Fitting a minibinder to a Thermus DUF4145 protein

A surface that mixes nonpolar patches with charged groups asks two things of a binder. It must cover the nonpolar side chains closely, yet compensate any charge that it cuts off from water. The largely helical site considered here, on a DUF4145 domain-containing protein from Thermus, poses this problem by setting alanines, valines and leucines among glutamates and arginines.

The target sequence is: MLYPQTGEAPPPHPDMPPAIRELYEEARGVLPASPRASAALLRVALEGLLEEAGNEKGSLADRLKRAHEEGKLTTQTYKLAGVLRLGGNAAAHYELWKIDPSQGQEDREMILALFEFLNEVTEELIAKPKRLEEMEQKLSRKLREEGP

The starting binder, 70 residues long, is: QELSDEQSKAAVAFFLGRGRPGMSPYRQEAGREILKQLLAEDVDFEPALAVYPEERRAAMRRFIEEVERE

Co-folded model of the target and the binder:
């Protein structure tokens, strides 16, 4: 198989919202040519995930912290956001991701970690709540039916 | 082959500025403003366009021309 754009970065989480998935896929496609462009698109995707989960106000740092305080993100995922330096000023989205000539090739491993991070955030903010709600509904149905 | 830093910025600006269903107007406007800045700096967009499938490039060039006329 000679299609390397899918060989390093993981595919998007199956529950990723369509508009966010499009950003994620673009980030995968440009990664070989521009790790910086890839990272910028992933940060926009992360903001979109938080907005889909109802977290629209404040800096990216504020949104991530709030999601964690509300129990929507695990402590481990929240700590990873800090390692990935996702908590900078987010008041002007396009300025958040300055493309700087001094940021070099070492960013590639960090960017691969960003892909993994986006999938973990999707799992925790979207997939897990959906799955737990379905489980709760099944159990409630089973309890109603145990009488006969 | 990697893009220059300005070409990388162009790729992000083009992607955001085109707009699409579900994208906020704020992100679309931010992308268009960055693209206008890069046009004023006479950045060569062709290497950034070459990263994309050929069927998308003509639409991308038309979009760049539209922004240039603004």
């Amino acid at each position: 198989m000679l299609y390397p754009q899918t060989g390093e970065a993981p595919p998007p989480h199956p529950d990723m919202p369509p508009a966010i998935r499009e950003l994620y896929e673009e980030a995968r496609g440009v990664l070989p040519a521009s790790p910086r462009a890839s990272a910028a698109l992933l940060r926009v995707a992360l903001e979109g995930l938080l907005e889909e989960a109802g977290n629209e106000k404040g800096s990216l740092a504020d949104r991530l912290k709030r999601a964690h305080e509300e129990g929507k993100l695990t402590t481990q995922t929240y700590k990873l956001a800090g390692v990935l330096r996702l908590g900078g000023n987010a008041a002007a989205h396009y300025e958040l991701w300055k493309i700087d000539p001094s940021q070099g090739q070492e960013d590639r491993e960090m960017i691969l970690a960003l892909f993994e991070f986006l999938n973990e955030v999707t799992e925790e903010l979207i997939a897990k709540p959906k799955r737990l709600e379905e489980m709760e509904q099944k159990l409630s149905r089973k309890l109603r039916e145990e009488g006969p | 082959q990697e893009l220059s830093d300005e070409q990388s910025k162009a790729a992000v600006a083009f992607f955001l500025g085109r707009g699409r269903p579900g994208m906020s107007p704020y992100r679309q406007e931010a992308g268009r403003e960055i693209l206008k800045q890069l046009l004023a700096e006479d950045v060569d967009f062709e290497p950034a366009l070459a990263v994309y499938p050929e069927e998308r490039r003509a639409a991308m060039r038309r979009f760049i021309e539209e922004v240039e006329r603004e």

All structures and changes in binding described here are computed from modelled interfaces, not measured. Each round makes one or two swaps in the parent, the best design so far. The starting binder has no reliable pose on the target, so its residues cannot be assigned contacts.

Round 1 makes the swap L3S in the binder's N-terminal loop. Predicted affinity is lower. Serine gives up a nonpolar side chain, but the pose remains uncertain and offers no structural explanation.

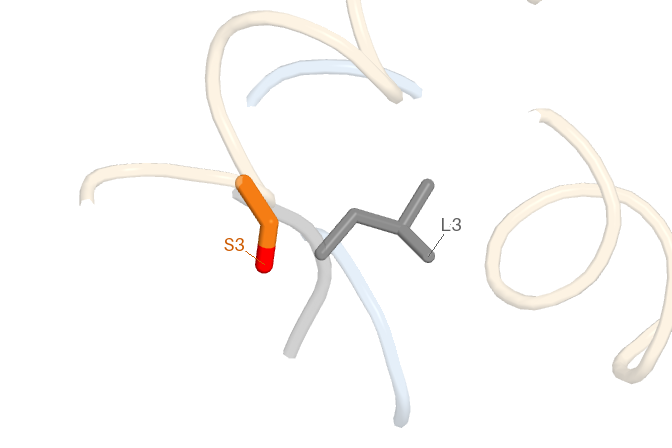
L3S, with the old binder overlaid on the new pose, the old side chain gray and the new one orange; target residues, blue in these views, are too distant to appear. Only one of the repeated predictions is pictured each time, with dashes for its possible hydrogen bonds; a bond that most other predictions lack is treated as absent in the text.

Round 2 tries L3P at the same position, and predicted affinity is lower than the parent's. Proline restricts the backbone and removes its amide hydrogen, though without a dependable pose neither effect can be blamed.

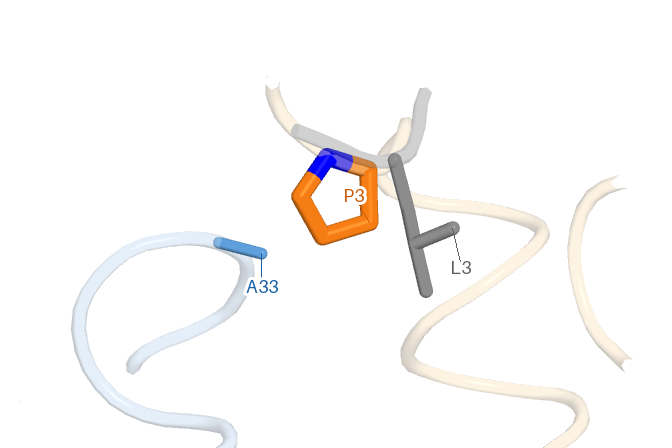
L3P near target A33, with the old binder overlaid on the new pose.

Round 3 combines F15A in the binder's first helix with Y26R in its second, replacing two aromatic rings that have no defined partners. The result is lower predicted affinity. The binder still finds no settled position, and the two effects cannot be separated.

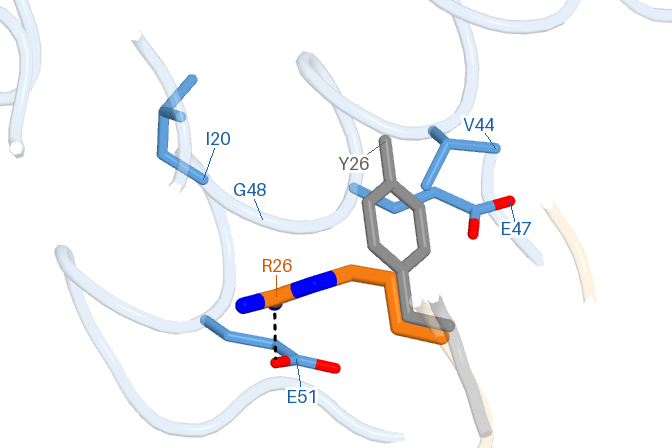
Y26R with target I20, V44, E47, G48 and E51, the old binder overlaid on the new pose.

In round 4, Y26L accompanies R56H in the fourth helix. This pair lowers predicted affinity. A ring and a dependable positive charge are gone, but no trustworthy interface shows whether either matters.

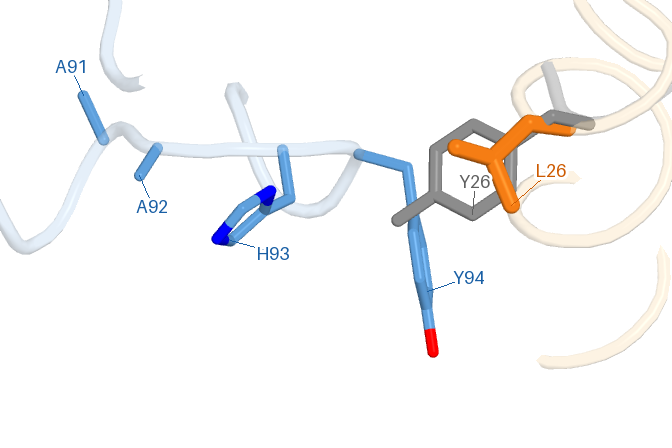
Y26L beside target A91, A92, H93 and Y94.

Round 5 introduces A11R in the first helix and Y52S in the loop after the third. Predicted affinity comes out lower, and with the placement unresolved, so is the cause.

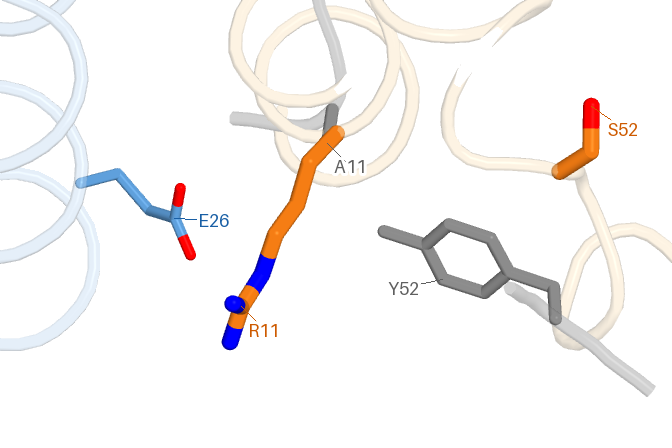
A11R and Y52S with target E26, the old binder overlaid on the new pose.

Round 6 shortens an N-terminal acid with E2D and enlarges a second-helix residue with A30V. Predicted affinity is lower, again without a reliable pose. The starting sequence remains the parent.

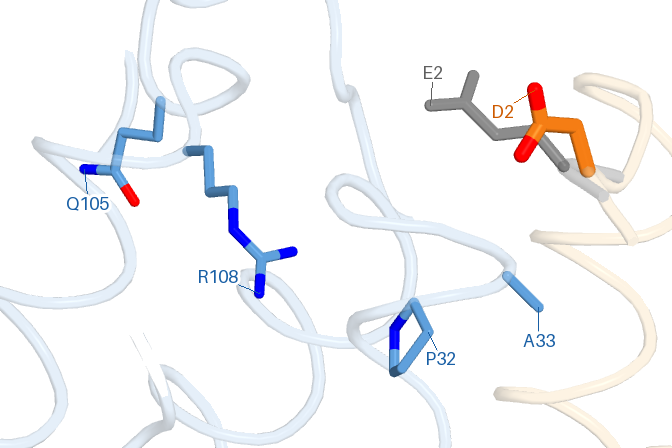
E2D with target P32, A33, Q105 and R108.

Round 7 pairs two loop swaps, S4D and Y52F, at positions with no assigned contacts. Predicted affinity is much higher, and both are carried forward. The binder now has a defined pose, yet neither new residue touches the target consistently, so contacts do not explain the gain. Aspartate might stabilize the start of the first helix, and losing the tyrosine hydroxyl might ease packing, but neither swap is tested alone.

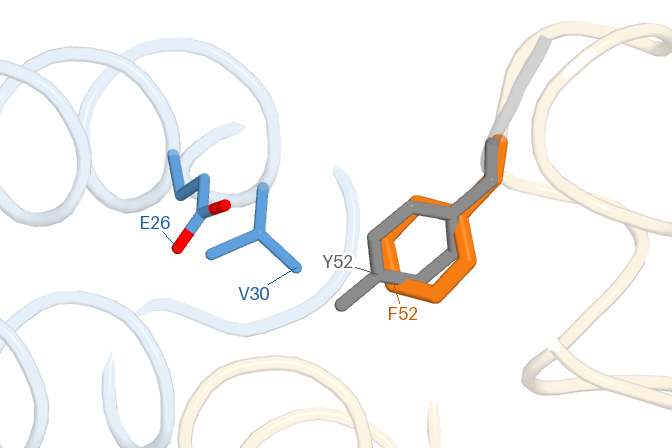
Y52F with target E26 and V30.

Round 8 makes R18Y and R27H. In the parent, loop residue R18 forms a salt bridge with target E26, while R27, in the second helix, lies against target V44 and pairs with E51. Predicted affinity is lower. Y18 finds no lasting partner, H27 rests against target V44 and Y94, and binder Y26 leaves target H93. Giving up two salt bridges on an acidic surface is a plausible cause.

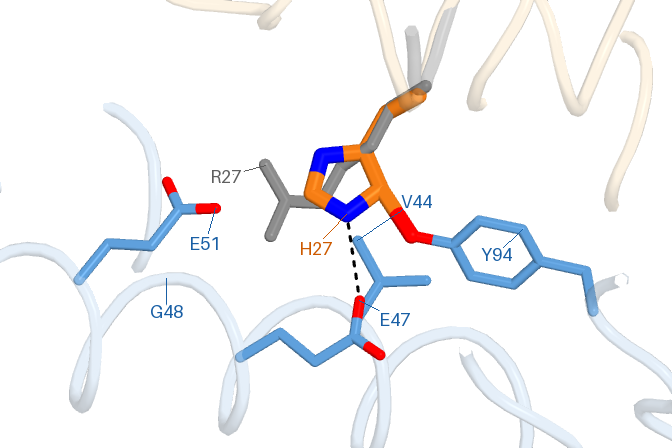
R27H among target V44, E47, G48, E51 and Y94.

Round 9 couples Q1I, at a terminus that only grazes target A33, with R18K, at the arginine bridging to target E26. Predicted affinity is far lower, and the pose becomes uncertain. Lysine keeps the charge, so arginine's broader hydrogen-bonding group may matter, although the isoleucine could also be responsible.

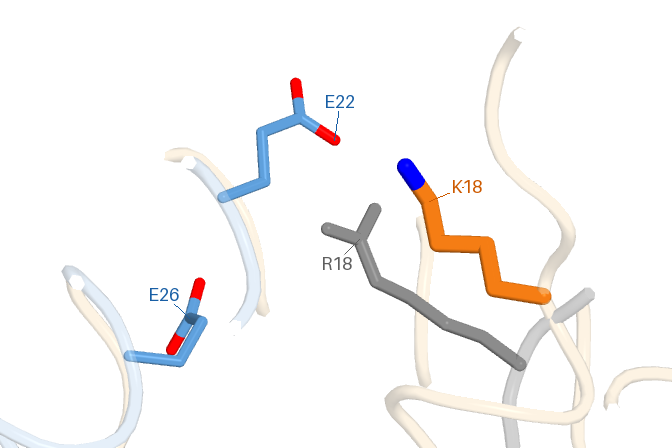
R18K with target E22 and E26.

Round 10 tests K9I, replacing a first-helix lysine that lies against target W97. Much lower predicted affinity follows, with no dependable pose. Lysine can lay its flexible chain along an indole ring while keeping its charge in water, which a short, branched isoleucine probably cannot imitate.

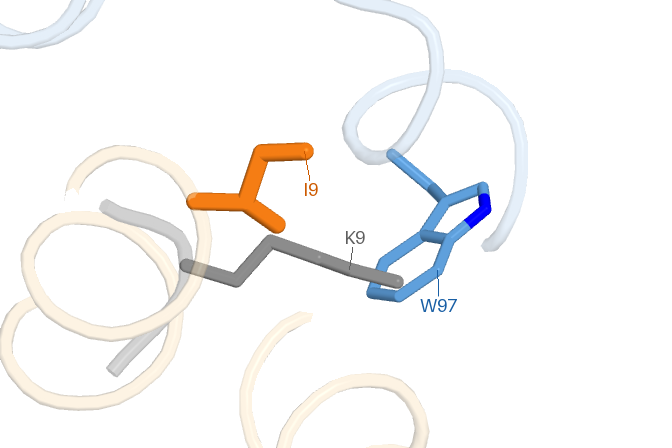
K9I beside target W97.

In round 11, G22A and M23Q alter neighboring loop residues that each just brush target A19. Predicted affinity is lower. The binder adopts a different pose, in which neither residue keeps a steady contact. The loop may need glycine's flexibility, methionine's nonpolar chain, or both.

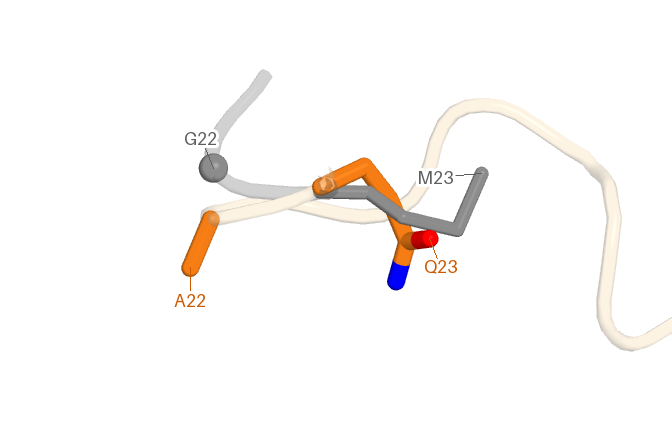
G22A and M23Q, the old binder overlaid on the new pose, with no target residue near enough to draw.

Round 12 returns to the lysine against target W97 with K9Y. Predicted affinity is far lower. Y9 makes no stable contact and the pose shifts: binder R20 reaches target L23, but binder V12 and Y26 lose target W97 and H93, respectively. Since isoleucine also fares poorly, this position seems to need lysine's flexibility or charge more than nonpolar bulk.

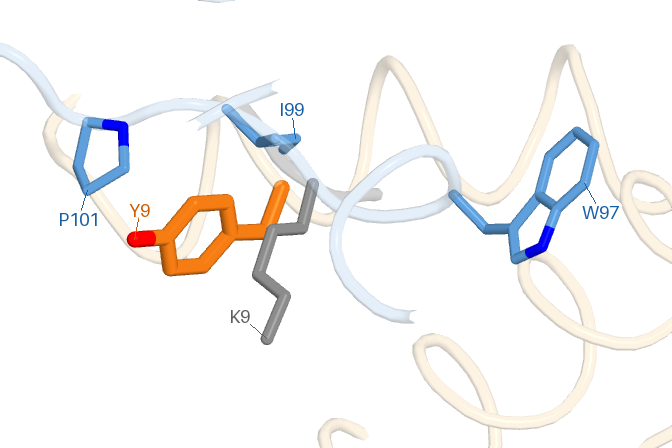
K9Y with target W97, I99 and P101.

Round 13 makes F15S, removing a first-helix ring that sits against target E26 and L41. Predicted affinity is much higher, and this design becomes the parent. S15 still touches L41 and now hydrogen-bonds to E26. Elsewhere, binder R20 and M23 settle against target A19, and binder F52 against target V30. A small hydroxyl probably suits the carboxylate better than a ring does, and lets the surfaces close. Alanine in round 3 lacked that hydroxyl, but it also came with a second swap in a different parent.

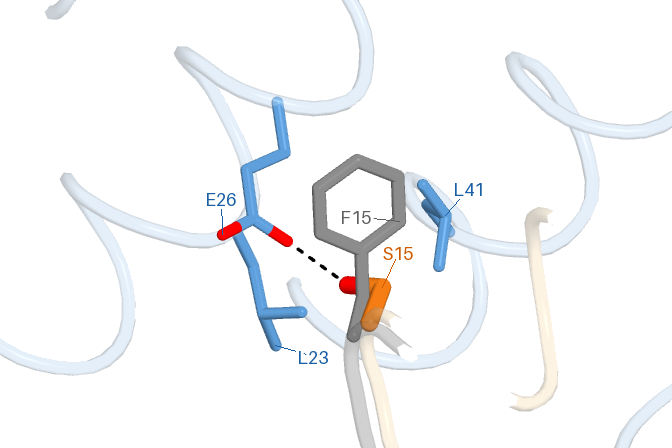
F15S with target L23, E26 and L41.

Round 14 combines E2A and L3V. Binder E2 only skims target P32, A33 and R108, whereas L3 lies against A33 and S34 and shares a backbone hydrogen bond with A33. The pair gives far lower predicted affinity. The pose shifts, A2 merely grazes A33, and V3 keeps the hydrogen bond but loses the packing. Valine may be too short, though the missing acid near target R108 could contribute.

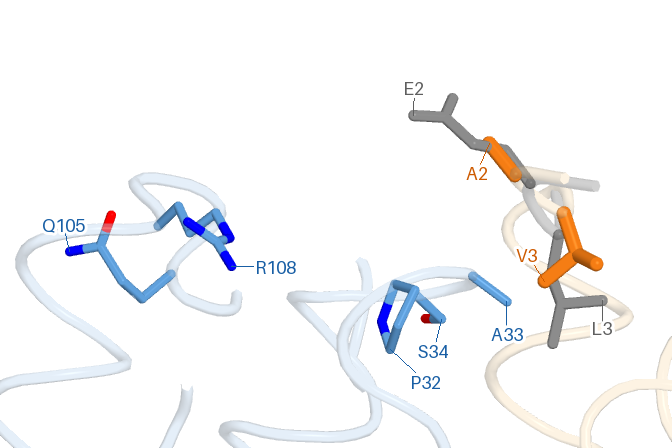
E2A and L3V with target P32, A33, S34, Q105 and R108.

Round 15 enlarges a first-helix leucine resting on target V44 through L16F. Predicted affinity is much lower. F16 touches target V44 and L96, and binder F52 gains target E26, but binder R20 and M23 come away from target A19. The ring appears to win local contact at the expense of the neighboring loop's fit.

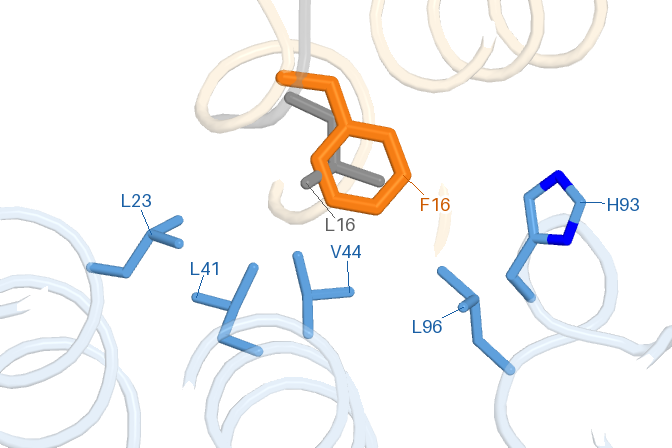
L16F among target L23, L41, V44, H93 and L96.

Round 16 makes L16Q at that same V44 contact, together with R18I at the arginine now bridging target E22 and E26. Predicted affinity is lower. Q16 scarcely reaches V44, I18 has no consistent partner, and binder R27 also loses V44. New contacts from binder K9 to target Y94 and binder F52 to target E26 do not compensate. Both swaps plausibly mismatch the surface, offering an amide to a nonpolar patch and a hydrocarbon to acids.

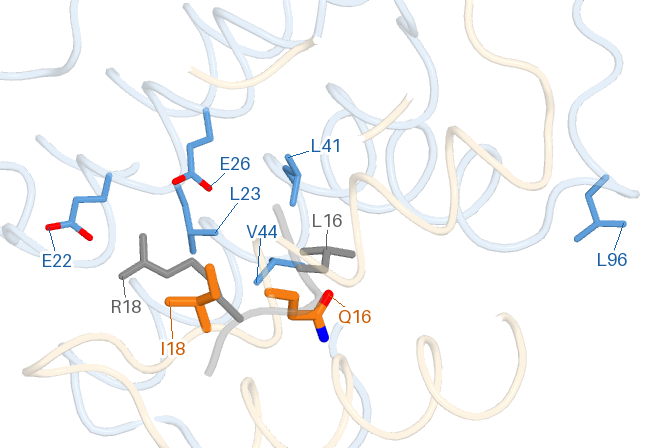
L16Q and R18I with target E22, L23, E26, L41, V44 and L96.

Round 17 changes adjacent second-helix residues with Y26R and R27H. Binder Y26 hydrogen-bonds to target E47 and lies against H93; R27 touches target V44 and bridges to E47 and E51, close to the like charge of R63. Predicted affinity is higher, and both swaps are kept. R26 takes over the two salt bridges, still near R63, while H27 fits against V44 and E47, and binder M23 gains target I20. Each swap appeared earlier in a losing pair, with a different partner and parent. Together they may work because one position supplies the charge and the other the packing.

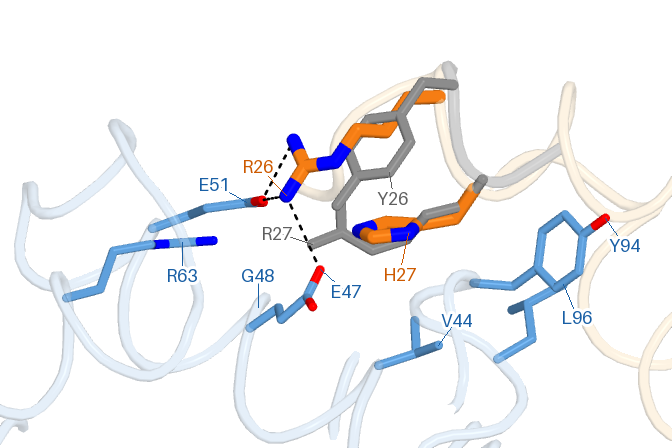
Y26R and R27H with target V44, E47, G48, E51, R63, Y94 and L96.

The best design overall carries S4D, F15S, Y26R, R27H and Y52F, with a confidently modelled interface and predicted affinity far higher than at the start.

Its sequence is: QELDDEQSKAAVAFSLGRGRPGMSPRHQEAGREILKQLLAEDVDFEPALAVFPEERRAAMRRFIEEVERE

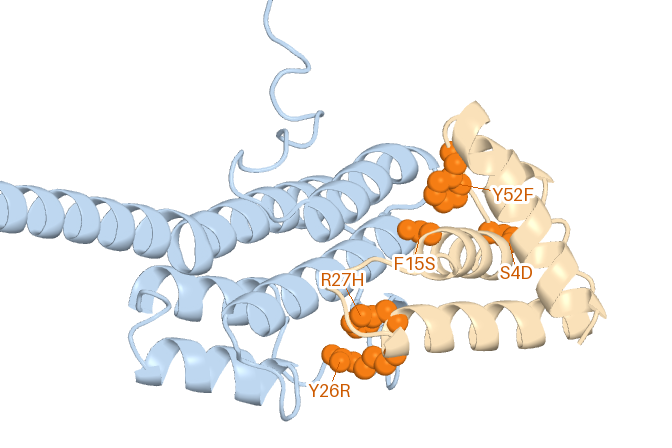
The whole final complex, with the target pale blue, the binder pale orange and side chains that differ from the start as orange spheres.

On the nonpolar parts of this target, the predictions favor side chains of well-matched size. Binder L3 lies along target A33 and S34, V12 covers A37, L41 and W97, and L16 covers L41 and V44. Binder M23 spans target A19, I20 and L23, H27 meets V44, and V51 and F52 share V30. Target W97 also rests against binder K9, preferred over isoleucine and tyrosine, and S8, which hydrogen-bonds to target S34.

At the charged groups, the predictions favor complementary partners. Binder position 15 takes a small hydrogen-bond donor for target E26, arginines at 18, 20 and 56 serve the target's E22 and E26, and an arginine at 26 serves E47 and E51. Binder D5 pairs with target R36. Several of these contacts are never varied, so their individual worth is unknown. The clearest things to avoid are aromatic rings at binder positions 9, 15 and 16 and a branched side chain at 9; less certainly, since the evidence comes from paired swaps or unsettled poses, the predictions also disfavor replacing L3, R18 or the G22 and M23 pair.